# Recognition of an Immunity Protein 35 Domain by a Nanobody

The target is an Immunity protein 35 domain-containing protein from Actinomycetes.

Target sequence: MIDAESAREIVRDALRHAEDGSGVRCVLVGETLDYGAWWVQGYQSEAFAVHGDAFQALAGNGPYVIPKNGDAVFTLSSAEPVDEQMARLAAAG

Starting nanobody, numbered sequentially along the chain: QLQLVESGGGLVQAGGSMRLSCAASRNFNNYNVGWHRQAPGKQRELVAKIYRDRTAYADSVKGRFTISRDNTKNTVYLQMNSLKVEDTAVYYCAAVDLRRFKDYWGQGTQVTVSS

This is the structural model for those sequences.
Amino acid sequence: MIDAESAREIVRDALRHAEDGSGVRCVLVGETLDYGAWWVQGYQSEAFAVHGDAFQALAGNGPYVIPKNGDAVFTLSSAEPVDEQMARLAAAG
Amino acid sequence: QLQLVESGGGLVQAGGSMRLSCAASRNFNNYNVGWHRQAPGKQRELVAKIYRDRTAYADSVKGRFTISRDNTKNTVYLQMNSLKVEDTAVYYCAAVDLRRFKDYWGQGTQVTVSS
């Protein structure tokens, strides 16, 4: 089972890979949330999260979901509350 | 709930011009607003963004596209000049709530540039 620290490292690796394509450096924001079978971890541009540059705030940057069983990570919609999306995911399976 | 509606898309010849509008259901002056586009088989990309009086553009559209805002109409515009076939895409407006992880998206408007 993937623990919280490993989940954060998985997201950091994904963000580093995405930076290669976008040129936008991103950092983790907020706590690594425990949703039972999944971790949920938010992220944002470094320019906004660390330096307060509101112009650089990302759109479409929904948080990562990391299945604790090691299945592939995916992202949620940024336009919906995390709790509602995770409740639907849990109900499906 | 902030609602966004894009309009102004359609068919245009290469070299032509077109203006897209993103109308908001209420005042969104404090939002970071951007135009994004997605061509068939490609990832969605940011085209232009505006926050207060600051603007930025993707390299592929610099000098041809202009983003602007009319606060009295709660509307953000994208003026597209010197259009190329590669500008063909669905164009989406997005507004970012800077205090949380929520953003708002329109349904998109199709722009087709014919050669």

All structures and binding outcomes here are computed predictions, not experimental measurements.

## 1. Arg54Gly and Asp103Ile

The predicted grip of the Arg54Gly/Asp103Ile mutant on the target loosens greatly. In the parent sequence, Arg54 in CDR2 forms a salt bridge with target Asp53 and rests against target Phe55. Asp103 in CDR3 hydrogen-bonds to the target's Ser78 and Gly60 backbone. Neither new side chain can supply these polar interactions, but the mutant cannot be placed reliably on the target, and the two effects cannot be separated.

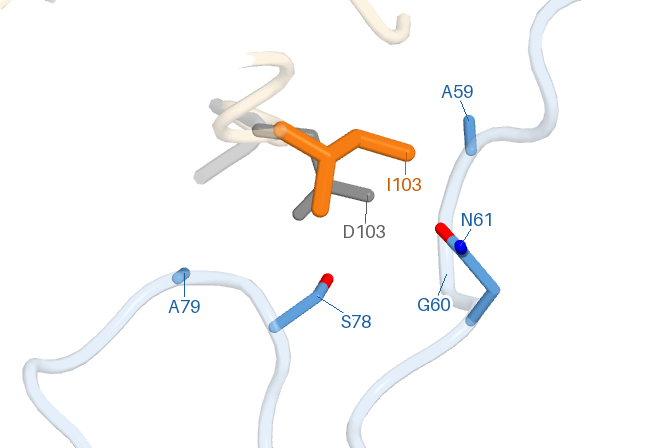
Asp103Ile, with the mutant laid onto the parent's pose, showing the old side chain in gray, the new one in orange, and target Ala59, Gly60, Asn61, Ser78 and Ala79 in blue. Only one of the repeated predictions is pictured each time, with dashes for its possible hydrogen bonds; the discussion ignores those that don't recur across predictions.

## 2. Arg54Lys

The modeled complex suggests that Arg54Lys leaves binding about the same, and the parent sequence stands. Lysine keeps the contact with target Phe55 but not the salt bridge to target Asp53. Elsewhere, binder Trp105 gains contact with target Ala79, while binder Lys49 loses its hydrogen bond to target Gln56. The salt bridge appears dispensable when a long, positively charged side chain remains.

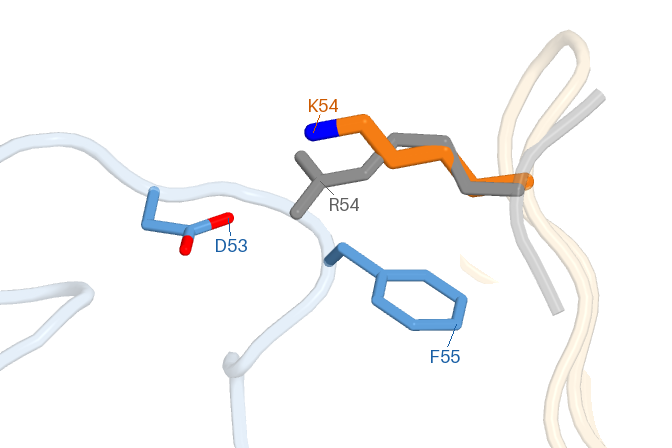
Arg54Lys beside target Asp53 and Phe55.

## 3. Asp103Tyr

With Asp103Tyr, the nanobody is predicted to rank far below the parent sequence as a binder. Aspartate's compact carboxylate hydrogen-bonds to the target's loop residues Gly60 and Ser78, whereas the mutant has no dependable binding geometry. A large, neutral ring probably cannot reproduce those bonds in the same space.

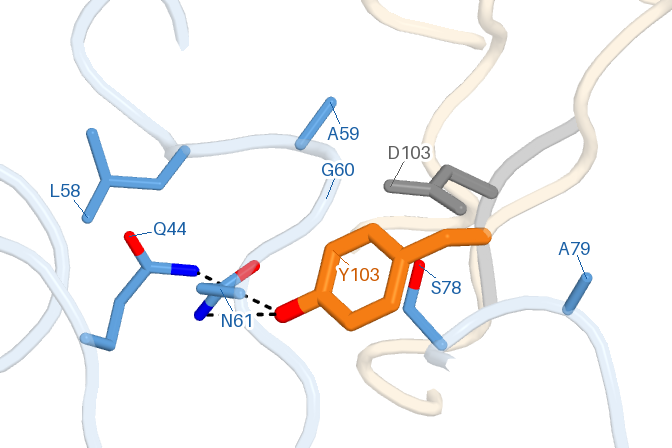
Asp103Tyr near target Gln44, Ala59, Gly60 and Ser78.

## 4. Asn32Thr and Lys102Phe

In a word, the prediction for Asn32Thr with Lys102Phe is worse. Asn32 in CDR1 hydrogen-bonds to the backbone of target Ala54 and Phe55, while Lys102 in CDR3 only grazes target Ser78 and Ala79. The mutant's contacts are uncertain. The shorter threonine may give up the backbone bonds without offering anything in return, although either change could be responsible.

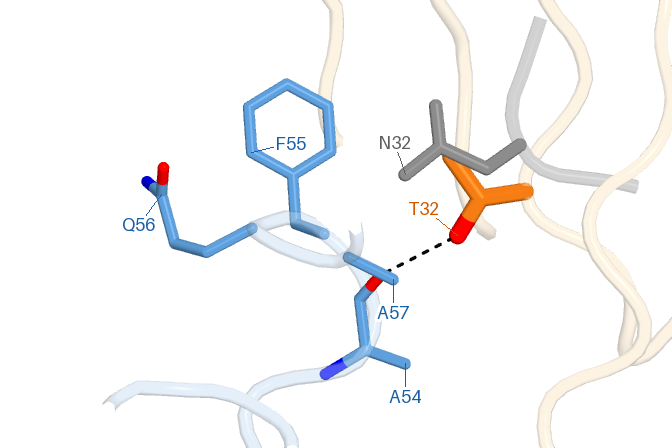
Asn32Thr beside target Ala54, Phe55, Gln56 and Ala57.

## 5. Phe101Tyr

The computed grip of the Phe101Tyr mutant neither tightens nor loosens appreciably, so phenylalanine stays. Phe101 in CDR3 lies against target Val29, whereas tyrosine, with its added hydroxyl, makes no persistent target contact. That hydrophobic contact alone seems to contribute little in this parent sequence.

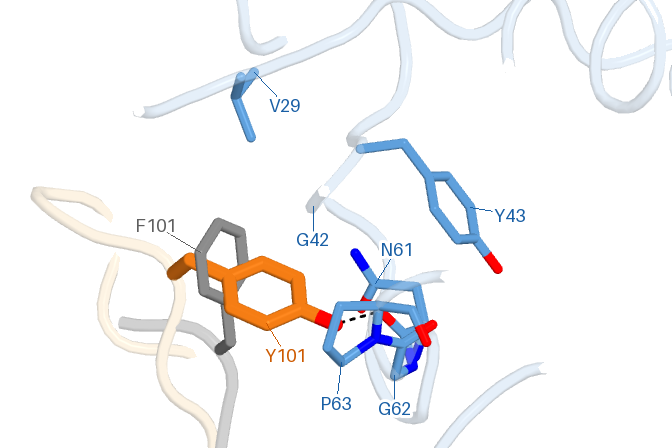
Phe101Tyr near target Val29, Tyr43, Asn61 and Pro63.

## 6. Tyr51Phe

Modeling suggests that Tyr51Phe makes little difference to binding, and the change is not kept. Either ring at this CDR2 position sits against target Ala54 and Phe55. The tyrosine hydroxyl therefore appears unnecessary, with the carbon portion of the side chain providing the contact.

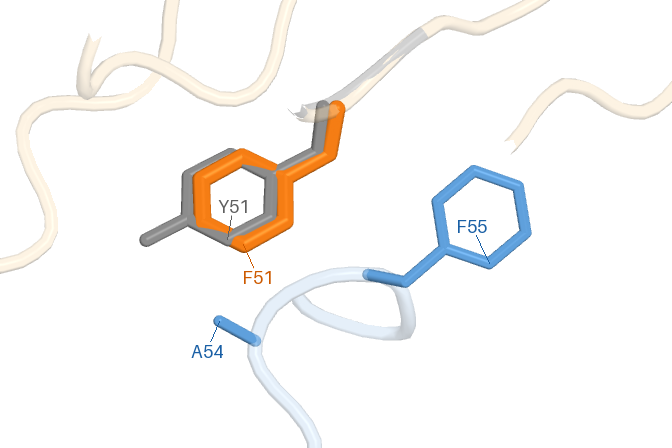
Tyr51Phe beside target Ala54 and Phe55.

## 7. Ile50Leu and Arg54Val

With Ile50Leu and Arg54Val, the nanobody is expected to rank far below the parent sequence. Ile50 in CDR2 only brushes target Phe55, while binder Arg54 lies against that ring and pairs with target Asp53. No convincing complex emerges for the mutant. Valine lacks the reach and charge that arginine and lysine share, making it a plausible cause, but a contribution from leucine cannot be excluded.

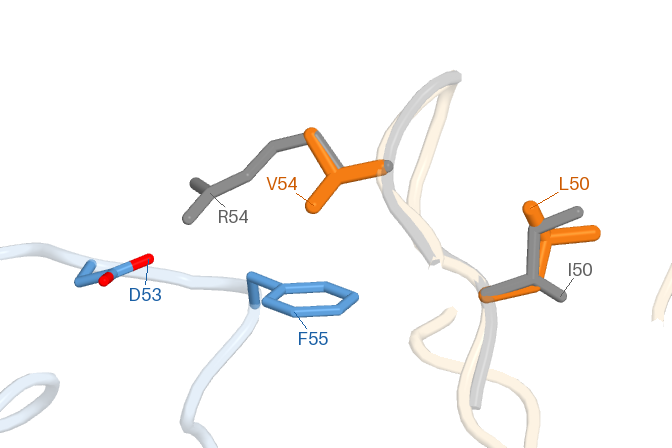
Arg54Val and Ile50Leu, laid onto the parent's pose, with target Asp53 and Phe55.

## 8. Tyr51Asn

The computed verdict on Tyr51Asn is, in a word, worse. The change removes the ring that meets target Ala54 and Phe55, and it leaves the binding orientation unresolved. Since phenylalanine is tolerated here, asparagine is probably too short and polar to cover this nonpolar patch.

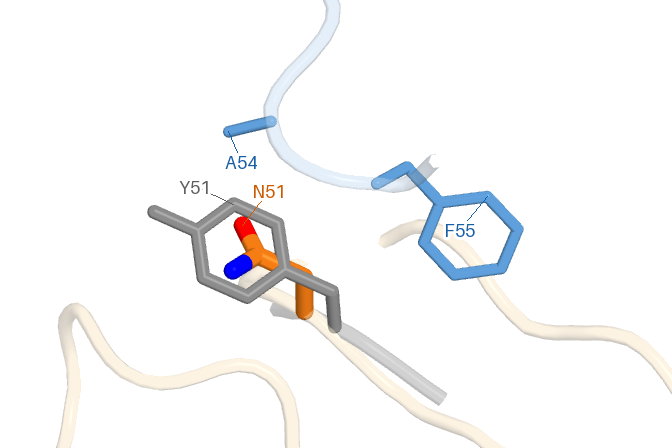
Tyr51Asn beside target Ala54 and Phe55.

## 9. Val96Ala

The modeled grip of the Val96Ala mutant loosens sharply. Val96 in CDR3 nestles against target Ala59, and with alanine in its place the nanobody finds no well-defined position. The target's alanine offers only a methyl group, so the binder presumably has to supply the bulk that closes the gap.

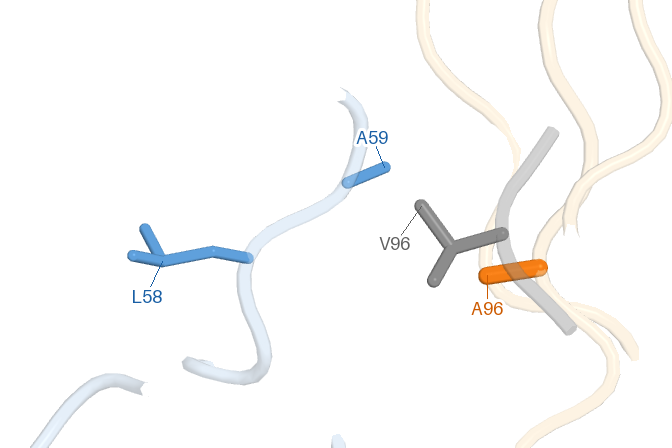
Val96Ala beside target Leu58 and Ala59.

## 10. Arg54Ile

The model suggests that Arg54Ile loosens binding relative to the parent sequence. Isoleucine cannot form arginine's salt bridge with target Asp53, and the complex is too uncertain to show whether it reaches target Phe55. Set beside the lysine result, this implies that a branched hydrophobic residue is a poor substitute for a long, flexible, cationic one.

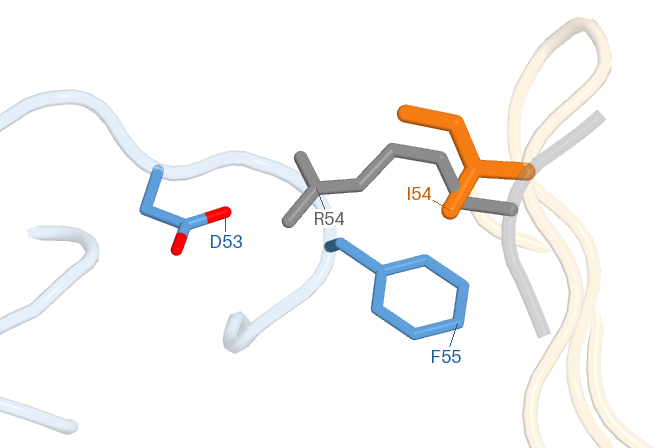
Arg54Ile beside target Asp53 and Phe55.

## 11. Asp103His

With Asp103His, predicted binding ranks below that of the parent sequence. Histidine can form hydrogen bonds, but no reliable structure shows it taking over aspartate's bonds to target Gly60 and Ser78. As with tyrosine, polarity alone seems insufficient, and small size, negative charge or both may matter.

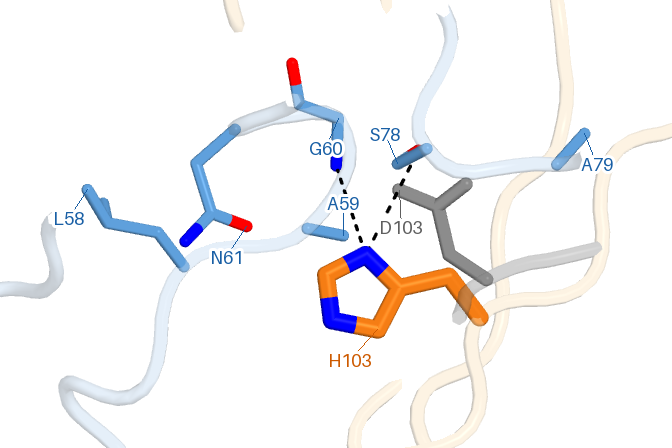
Asp103His near target Ala59, Gly60, Asn61 and Ser78.

## 12. Asn32Leu and Tyr51Arg

Summed up in a word, the prediction for Asn32Leu with Tyr51Arg is better, and this mutant becomes the parent sequence. At position 32, hydrogen bonds to the backbone of target Ala54 and Phe55 give way to packing against target Phe55 and Ala57. Binder Arg51 retains tyrosine's contact with target Ala54 but not with Phe55.

Burying leucine may be worth more than hydrogen bonds that must compete with water, while arginine's long chain may partly stand in for a ring. Neither change is tested alone, so the gain belongs to the pair.

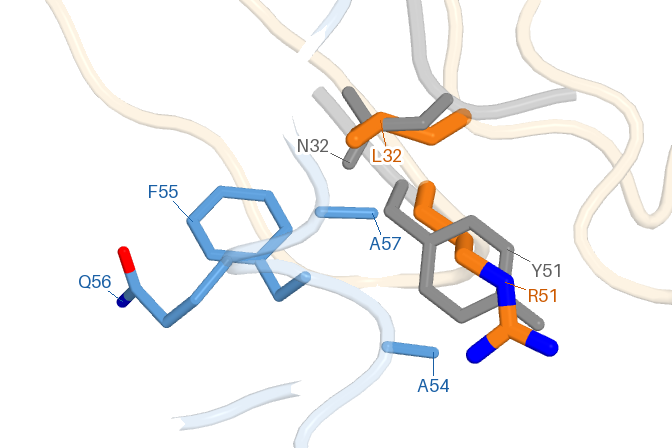
Asn32Leu and Tyr51Arg with target Ala54, Phe55, Gln56 and Ala57.

## 13. Asp103Tyr in the new parent sequence

The predicted grip of the Asp103Tyr mutant again loosens greatly. Aspartate here touches target Ala59 as well as bonding to target Gly60 and Ser78, and tyrosine once more yields no trustworthy arrangement. The changes in CDR1 and CDR2 apparently do not relax this preference in CDR3.

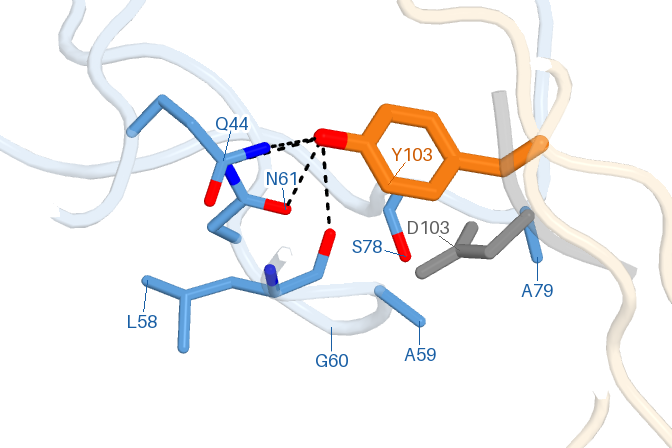
Asp103Tyr near target Gln44, Ala59, Gly60 and Ser78.

## 14. Ala56Ser

The modeled complex suggests that Ala56Ser leaves binding essentially unchanged, and alanine is retained. Both residues at this CDR2 position sit against target Phe55. Serine's hydroxyl seems small enough to be accommodated, but it gains no hydrogen bond to the target.

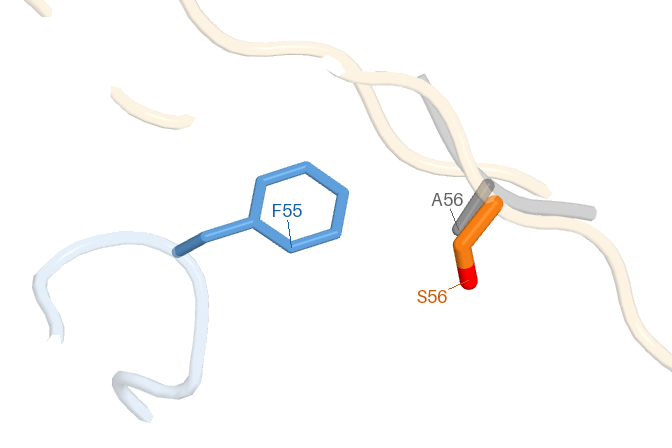
Ala56Ser beside target Phe55.

## 15. Leu98Pro

With Leu98Pro, the nanobody is predicted to rank above the parent sequence, and the change is carried forward. Leu98 in CDR3 presses against target Phe48 and Ala54, which proline scarcely reaches. However, binder Phe101 gains contact with target Ala49, and binder Trp105 with target Gly60. Because proline restricts the backbone, the benefit may come from a loop shape that presents these aromatic side chains more favorably.

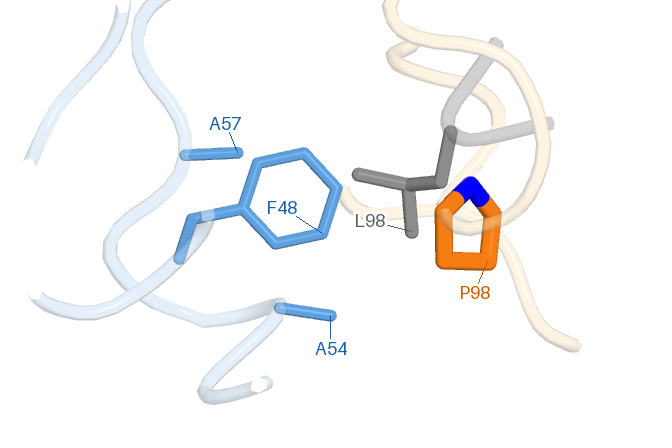
Leu98Pro near target Phe48, Ala54 and Ala57.

## 16. Ala94Ile

The one-word prediction for Ala94Ile is better, and the change joins the parent sequence. Ala94 in CDR3 makes only glancing contact with target Ala59, whereas isoleucine settles against it. Binder Trp105 gives up its own contact with that residue and gains a hydrogen bond to target Ser78. The larger aliphatic side chain probably fills spare room, consistent with the cost of removing bulk at binder position 96.

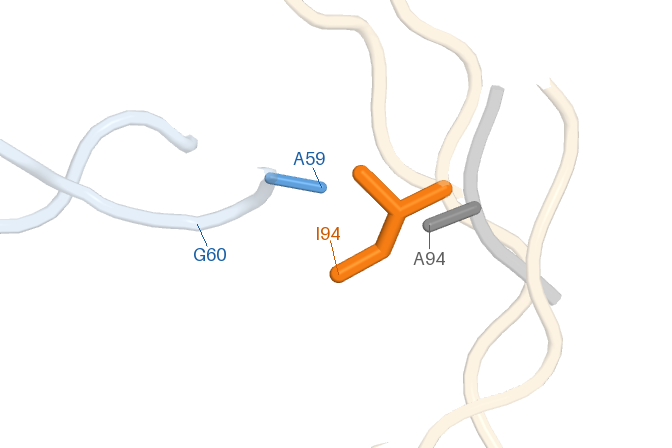
Ala94Ile beside target Ala59 and Gly60.

## 17. Phe101Leu

The computed grip of the Phe101Leu mutant loosens, so phenylalanine remains. In this parent sequence the ring spans target Val29, Gln44, Phe48 and Ala49, while leucine reaches only Phe48. A broad aromatic side chain probably covers this surface better. The earlier tolerance of tyrosine may reflect its retained ring, or the smaller role this position played at that stage.

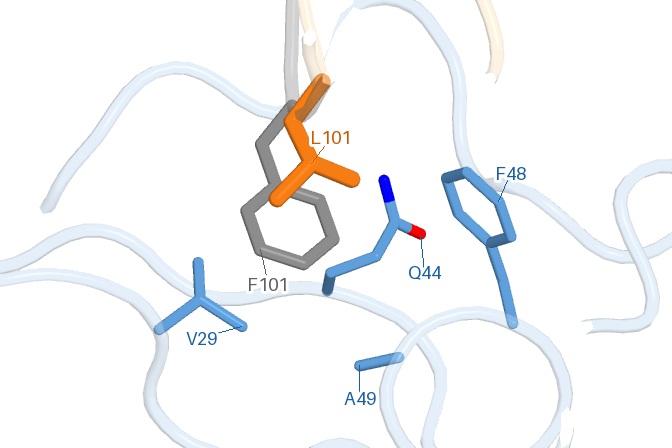
Phe101Leu among target Val29, Gln44, Phe48 and Ala49.

## The resulting design

The best design is mutant 16, which carries Asn32Leu, Tyr51Arg, Ala94Ile and Leu98Pro. It is predicted to bind far better than the starting nanobody, and its interface is modeled with confidence.

Final sequence: QLQLVESGGGLVQAGGSMRLSCAASRNFNNYLVGWHRQAPGKQRELVAKIRRDRTAYADSVKGRFTISRDNTKNTVYLQMNSLKVEDTAVYYCIAVDPRRFKDYWGQGTQVTVSS

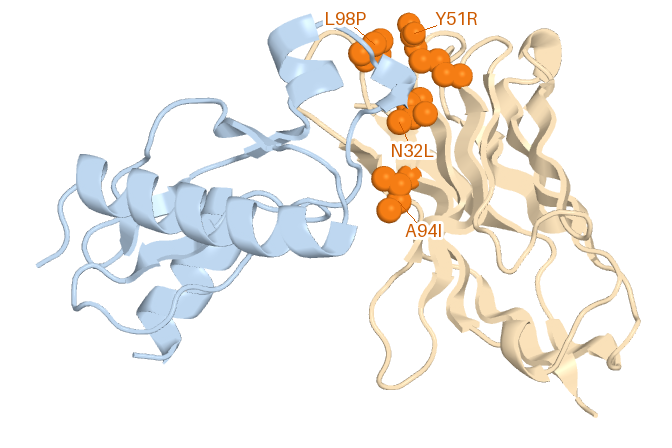
The whole final complex, with the target in pale blue, the binder in pale orange, and side chains that differ from the start as orange spheres.

## What this target wants from a binder

Around target Ala54, Phe55 and Ala57, the predictions favor side chains with enough reach to cover a nonpolar surface. Binder Leu32 and Arg51 are favored as a pair, position 54 suits a long cationic residue, and position 56 accepts a small alanine or serine. Binder Lys49 adds packing and a backbone hydrogen bond at target Phe55.

Around target Ala59, they favor branched aliphatic bulk from binder Ile94 and Val96. Nearby, binder Asp103 bonds to target Gly60 and Ser78 and outperforms every replacement tried. The binder's framework residues Arg44 and Trp105 also engage this region, though neither is varied. Along CDR3, the predictions favor Pro98, perhaps for loop shape, and an aromatic ring at position 101 against target Val29, Gln44, Phe48 and Ala49.

They argue against replacing binder Asp103 with a ring, shrinking Val96, or placing asparagine at 51, a branched hydrophobic residue at 54 or leucine at 101.